# Fitting an antibody Fv to Staphylococcus aureus EsaB

This site on EsaB, a type VII secretion system accessory factor from Staphylococcus aureus, posed a mixed chemical problem. One antibody had to accommodate a largely polar N-terminal segment, exposed aliphatic side chains on a strand and a helix, and neighbouring charges of opposite sign.

Target sequence: MNQHVKVTFDFTNYNYGTYDLAVPAYLPIKNLIALVLDSLDISIFDVNTQIKVMTKGQLLVENDRLIDYQIADGDILKLL

Starting Fv: VH: QITLKESGPTLVKPTQTLTLTCTFSGFEKPSPFDETSWIRQPPGKALEWLASILNVGEKNYNPSLKSRLTVTKDTSKNQVVLTMTNMDPVDTATYYCARHDTDNEDYWGQGTLVTVSS VL: DIQMTQSPSSLSTSVGDRVTITCRASQDINNYLAWYQQKPGKAPKLLIYDASTLKSGVASRFSGSGSGTDFTFTISSLQPEDVATYFCQQYYNPPVTFGQGTKLEIK

All structures and binding outcomes here were predicted by computer rather than measured. Antibody residues carry H: or L: for the heavy or light chain and are numbered sequentially along each. Unprefixed residues, such as H4 and L35, belong to EsaB. Each variant was made from the baseline, the best design up to that point.

## 1. H:V56A, H:N60E and L:N31K

H:V56, in CDR-H2, rested against the helical residue L35. Nearby H:N60 grazed Y26, while L:N31, in CDR-L1, had no stable partner. Together, the substitutions appeared to have no effect on predicted binding, and the baseline stood.

Alanine nearly lost L35, glutamate settled against Y26, and lysine found nothing to hold. A small loss and a small gain may have cancelled.

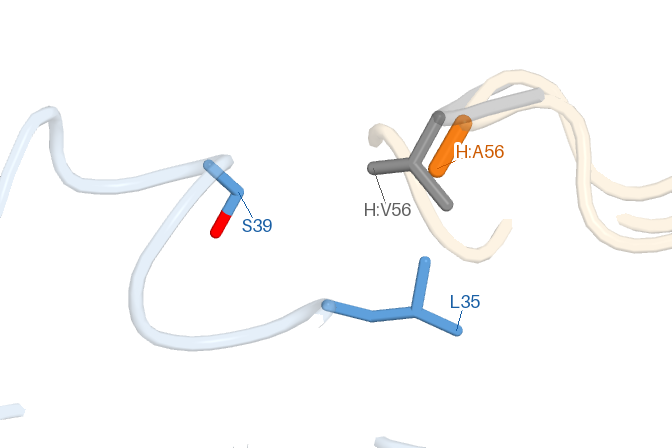
H:V56A beside L35 and S39, with the old side chain in gray, the new one in orange and target residues in blue. Each close-up shows one of several predicted models, with close polar atoms joined by dashes; the description keeps to bonds found in a majority of the models.

## 2. H:T102M

H:T102, in CDR-H3, lay against the strand residues H4 and A22. In the prediction, the methionine variant seemed to bind about as strongly as the baseline, and it was not kept.

Methionine retained only A22, so its extra length apparently offered little here.

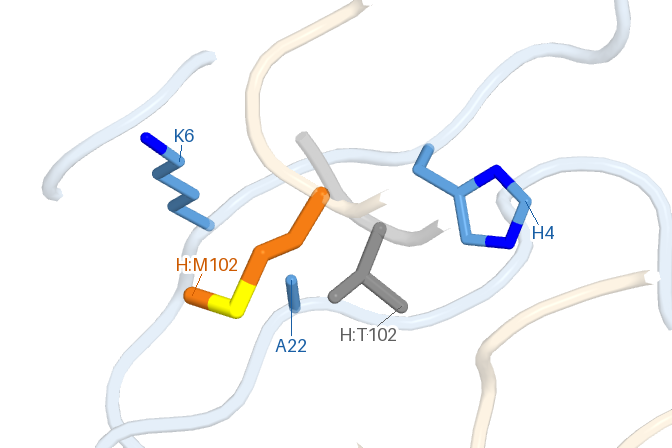
H:T102M with target residues H4, K6 and A22.

## 3. H:F33L, H:E58T and H:H100Y

H:F33, in CDR-H1, covered V23, P24, L35 and V36 while its backbone hydrogen-bonded to H4. H:E58 touched L35, and H:H100 contacted M1 and N2, bonding to the latter's backbone. In a word, the predicted result was worse, and by a wide margin.

The variant was discarded, and it gave no reliable pose to inspect. I suspected the loss of the aromatic ring from the hydrophobic patch, but either accompanying substitution could have been responsible.

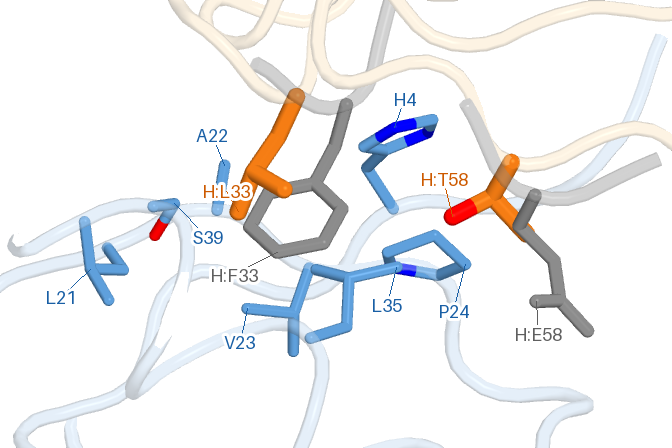
H:F33L and H:E58T with target residues including H4, V23, P24 and L35.

## 4. H:N60E and L:N93D

H:N60 only brushed Y26, whereas L:N93, in CDR-L3, hydrogen-bonded to R65. The pair appeared to impair modelled binding slightly and was dropped.

Aspartate formed a salt bridge with R65, and glutamate stayed marginal to Y26. Meanwhile, H:H100 and H:N104 lost their packing against M1, which may have outweighed the new charge pair.

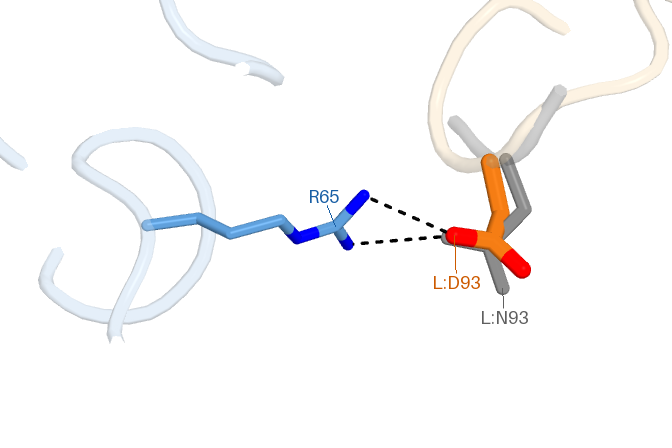
L:N93D beside target residue R65.

## 5. L:Y49L

The framework residue L:Y49 leaned on M1. It seemed that the leucine variant matched the baseline in computed affinity, so tyrosine stayed.

Leucine made no lasting contact, but H:S37 and H:I39 picked up M1. The terminal methionine could probably find alternative packing between the two variable domains.

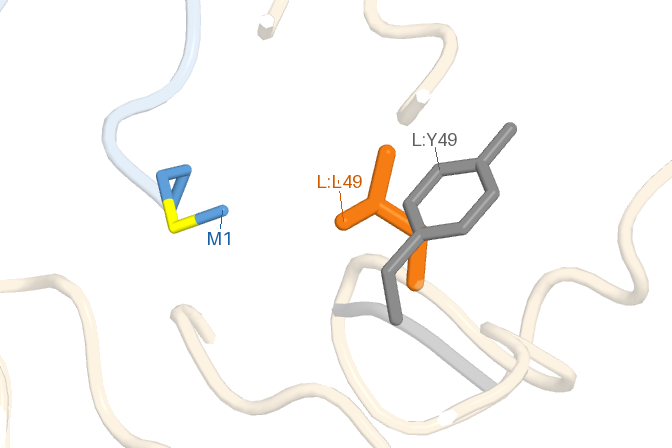
L:Y49L beside target residue M1.

## 6. L:Y92Q, L:N93E and L:P94M

Along CDR-L3, L:Y92 lay on I67 and hydrogen-bonded to D68, L:N93 bonded to R65, and L:P94 skimmed that arginine. My one-word summary of the prediction was better, and all three substitutions entered the baseline.

Glutamine gave up I67 but kept a bond to D68 and added one from its backbone to R65. Glutamate formed a salt bridge with R65 despite lying near the negative D68, and methionine just reached N2. A better fit around R65 was plausible, although the salt bridge alone was an incomplete explanation, since variant 4 had one too. Removing proline may also have let the loop adjust.

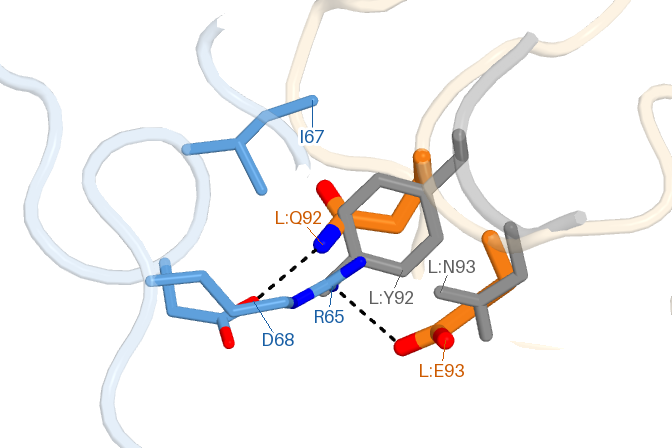
L:Y92Q and L:N93E with target residues R65, I67 and D68.

## 7. L:M94T

The newly installed L:M94 had only a glancing contact with N2. Threonine appeared to impair predicted binding, so methionine remained.

Threonine scarcely reached Y26, and these faint contacts did not explain the decline. The effect may have been indirect, because H:H100 let go of N2 and H:N60 lost a hydrogen bond to Y26, although other contacts formed.

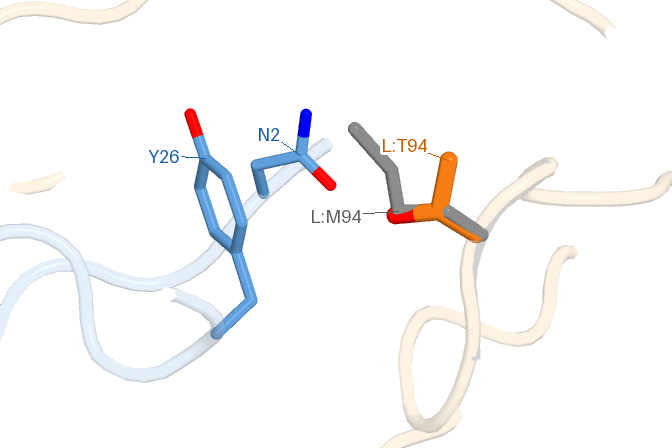
L:M94T with target residues N2 and Y26.

## 8. H:V56I

H:V56 met the target helix at L35 alone. The isoleucine variant seemed, by computation, to bind slightly more strongly, and it became the baseline.

With one extra carbon, the side chain reached D38 and S39 while keeping L35, and H:F33 also gained S39. Broader coverage of the helix probably explained the gain. Alanine had been tolerated in variant 1, so this packing looked helpful rather than essential.

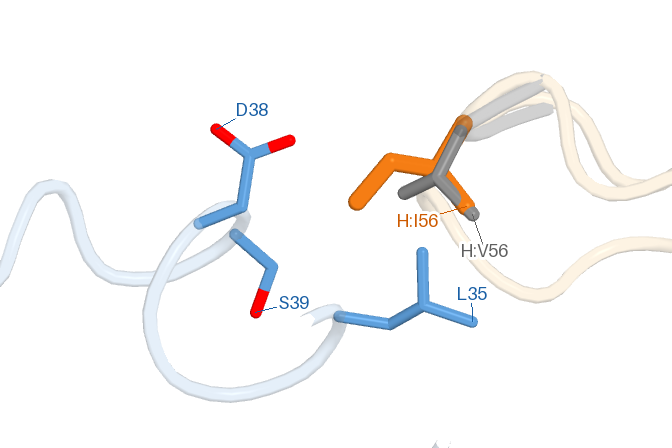
H:V56I with target residues L35, D38 and S39.

## 9. H:N60S, H:D106E and L:Q92Y

By now H:N60 both pressed against Y26 and hydrogen-bonded to it. H:D106, in CDR-H3, hardly reached M1, and L:Q92 bonded to R65 and D68. The word for this prediction was neutral, and the baseline was unchanged.

Serine largely withdrew from Y26, glutamate bonded to the M1 backbone, and tyrosine recovered I67 while preserving both hydrogen bonds. These changes may have offset each other. They also suggested that glutamine was not uniquely suited to L:92.

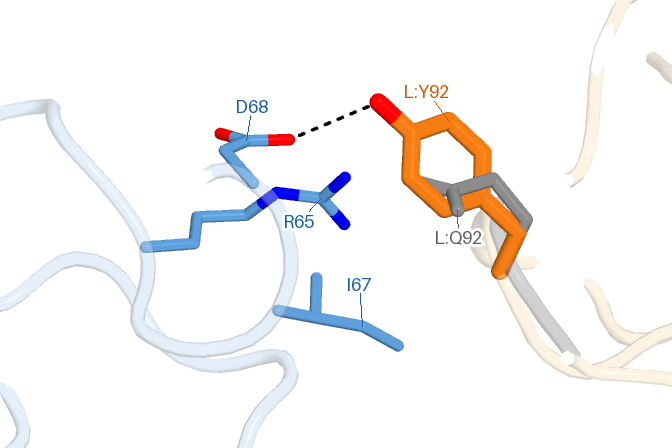
L:Q92Y with target residues R65, I67 and D68.

## 10. H:S31D, H:E58Y and H:N60T

H:S31, in CDR-H1, had no consistent contact. H:E58 touched L35 and hydrogen-bonded to N31, while H:N60 held Y26. The combination appeared to improve modelled binding and was carried forward.

Tyrosine spread across L27, N31 and L35, threonine only grazed Y26, and aspartate remained without a partner. An aromatic ring likely suited this partly aliphatic surface better than a carboxylate, which is costly to shield from water. That substitution was never tested alone, however.

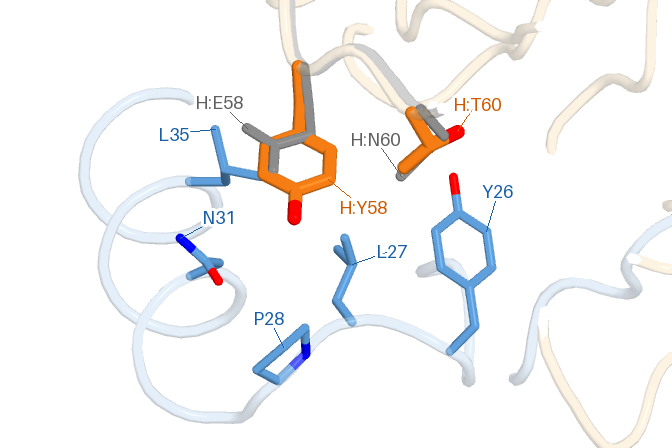
H:E58Y and H:N60T with target residues Y26, L27, P28, N31 and L35.

## 11. H:H100T and H:D106E

H:H100 lay against N2 and Q3 and bonded to the N2 backbone, while H:D106 still only brushed M1. It seemed that this variant bound slightly more strongly in the prediction, and both substitutions were kept.

Threonine contacted H4 instead, and H:N104 gained a hydrogen bond to that histidine. The longer glutamate lay against M1 and bonded to its backbone. H:D106E had also featured in neutral variant 9, so the benefit may have come from threonine or from the pairing.

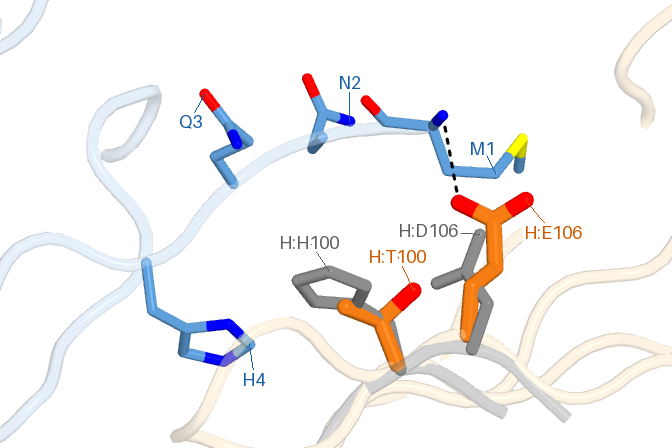
H:H100T and H:D106E with target residues M1, N2, Q3 and H4.

## 12. H:S37Y, H:L54Y and L:M94L

The small H:S37 was just in touch with M1. H:L54, in CDR-H2, sat on P24, and L:M94 now rested against Y26. If I had to sum up the predicted effect, it was far worse, and none of the three was retained.

The new contacts did not explain it. H:Y37 packed against M1 and bonded to its backbone, H:Y54 kept P24 and bonded to Y26, and L:L94 kept Y26. Two added rings may have crowded the interface, since H:I39 lost M1 and H:E35 lost its packing against Y26.

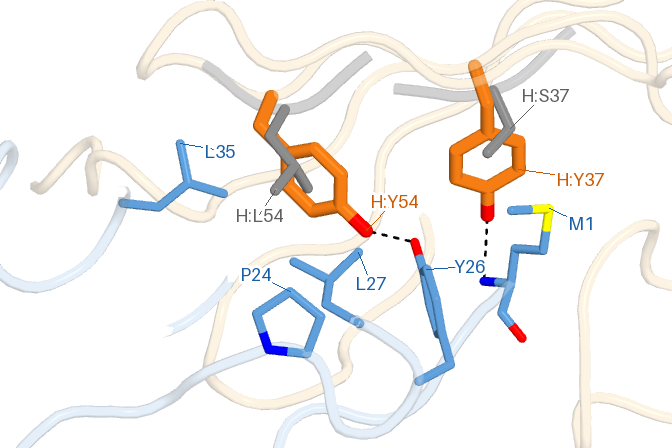
H:L54Y and H:S37Y with target residues including M1, P24 and Y26.

## 13. L:Q89W, L:Y91S and L:Q92N

In CDR-L3, L:Q89 hydrogen-bonded to the M1 backbone, L:Y91 lay against Q3, and L:Q92 engaged R65 and D68. These substitutions appeared to weaken computed binding and were set aside.

Tryptophan touched M1 without the hydrogen bond, and H:E106 lost M1 altogether. Serine bonded to N2 in place of the Q3 contact, while the shorter asparagine kept R65 but missed D68. Lost polar contacts were a likely cost, though I could not divide it among the three.

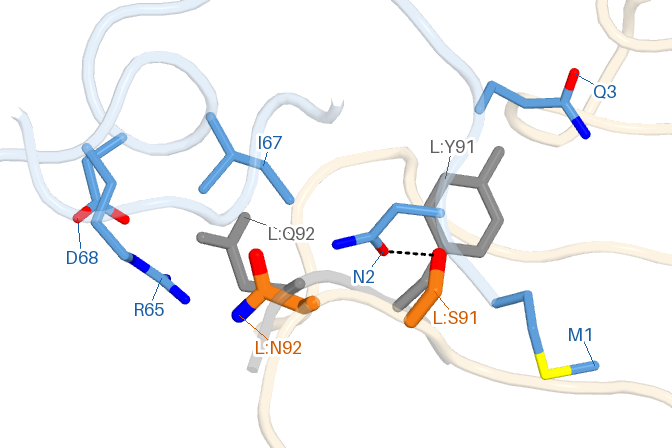
L:Y91S and L:Q92N with target residues including N2, Q3, R65 and D68.

## 14. L:V96Y

L:V96, also in CDR-L3, made slight contact with N2. The tyrosine variant seemed about equal to the baseline in predicted affinity, so valine stayed.

The ring reached both M1 and N2, while H:T102 lost H4. Added bulk near the terminus apparently rearranged contacts without a net benefit.

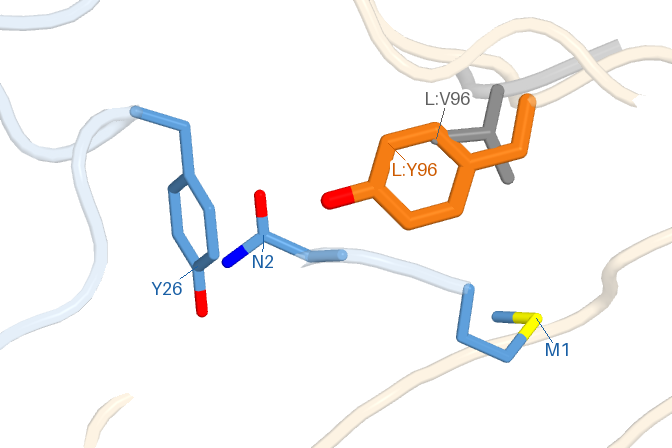
L:V96Y with target residues M1, N2 and Y26.

## The final design and what EsaB favored

The best design was variant 11, predicted to bind far better than the starting Fv. It carried H:S31D, H:V56I, H:E58Y, H:N60T, H:H100T, H:D106E, L:Y92Q, L:N93E and L:P94M, and its interface was modelled with confidence.

Final Fv: VH: QITLKESGPTLVKPTQTLTLTCTFSGFEKPDPFDETSWIRQPPGKALEWLASILNIGYKTYNPSLKSRLTVTKDTSKNQVVLTMTNMDPVDTATYYCARTDTDNEEYWGQGTLVTVSS VL: DIQMTQSPSSLSTSVGDRVTITCRASQDINNYLAWYQQKPGKAPKLLIYDASTLKSGVASRFSGSGSGTDFTFTISSLQPEDVATYFCQQYQEMPVTFGQGTKLEIK

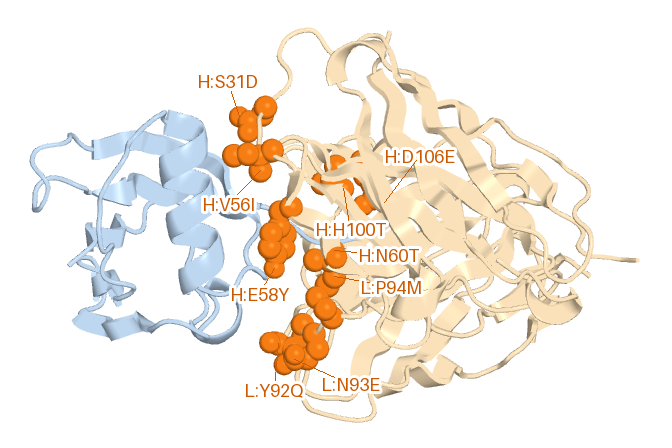
The final complex, with EsaB in pale blue, the Fv in pale orange and side chains that differ from the start as orange spheres.

Over the hydrophobic strand and helix, the predictions favored aromatic and branched aliphatic side chains: H:F33 across V23, P24, L35 and V36, H:L54 on P24, and H:I56 and H:Y58 around L35. At the basic residues they favored acidic partners, H:D103 for K6 and L:E93 for R65, with a side chain at L:92 long enough to hydrogen-bond to D68. Y26 was met by the polar H:E35 and by L:M94, where methionine was preferred to threonine.

At the N-terminus, the favored arrangement supplied hydrogen bonds to the M1 backbone from H:E106, L:Y36 and L:Q89, with H:T100 and H:N104 against H4. The predictions argued against giving up those bonds or adding large rings near M1, and more tentatively against shrinking H:F33. Most of these cautions came from combined substitutions, but no variant that added an aromatic ring around the terminus was expected to bind better, even when it made new contacts.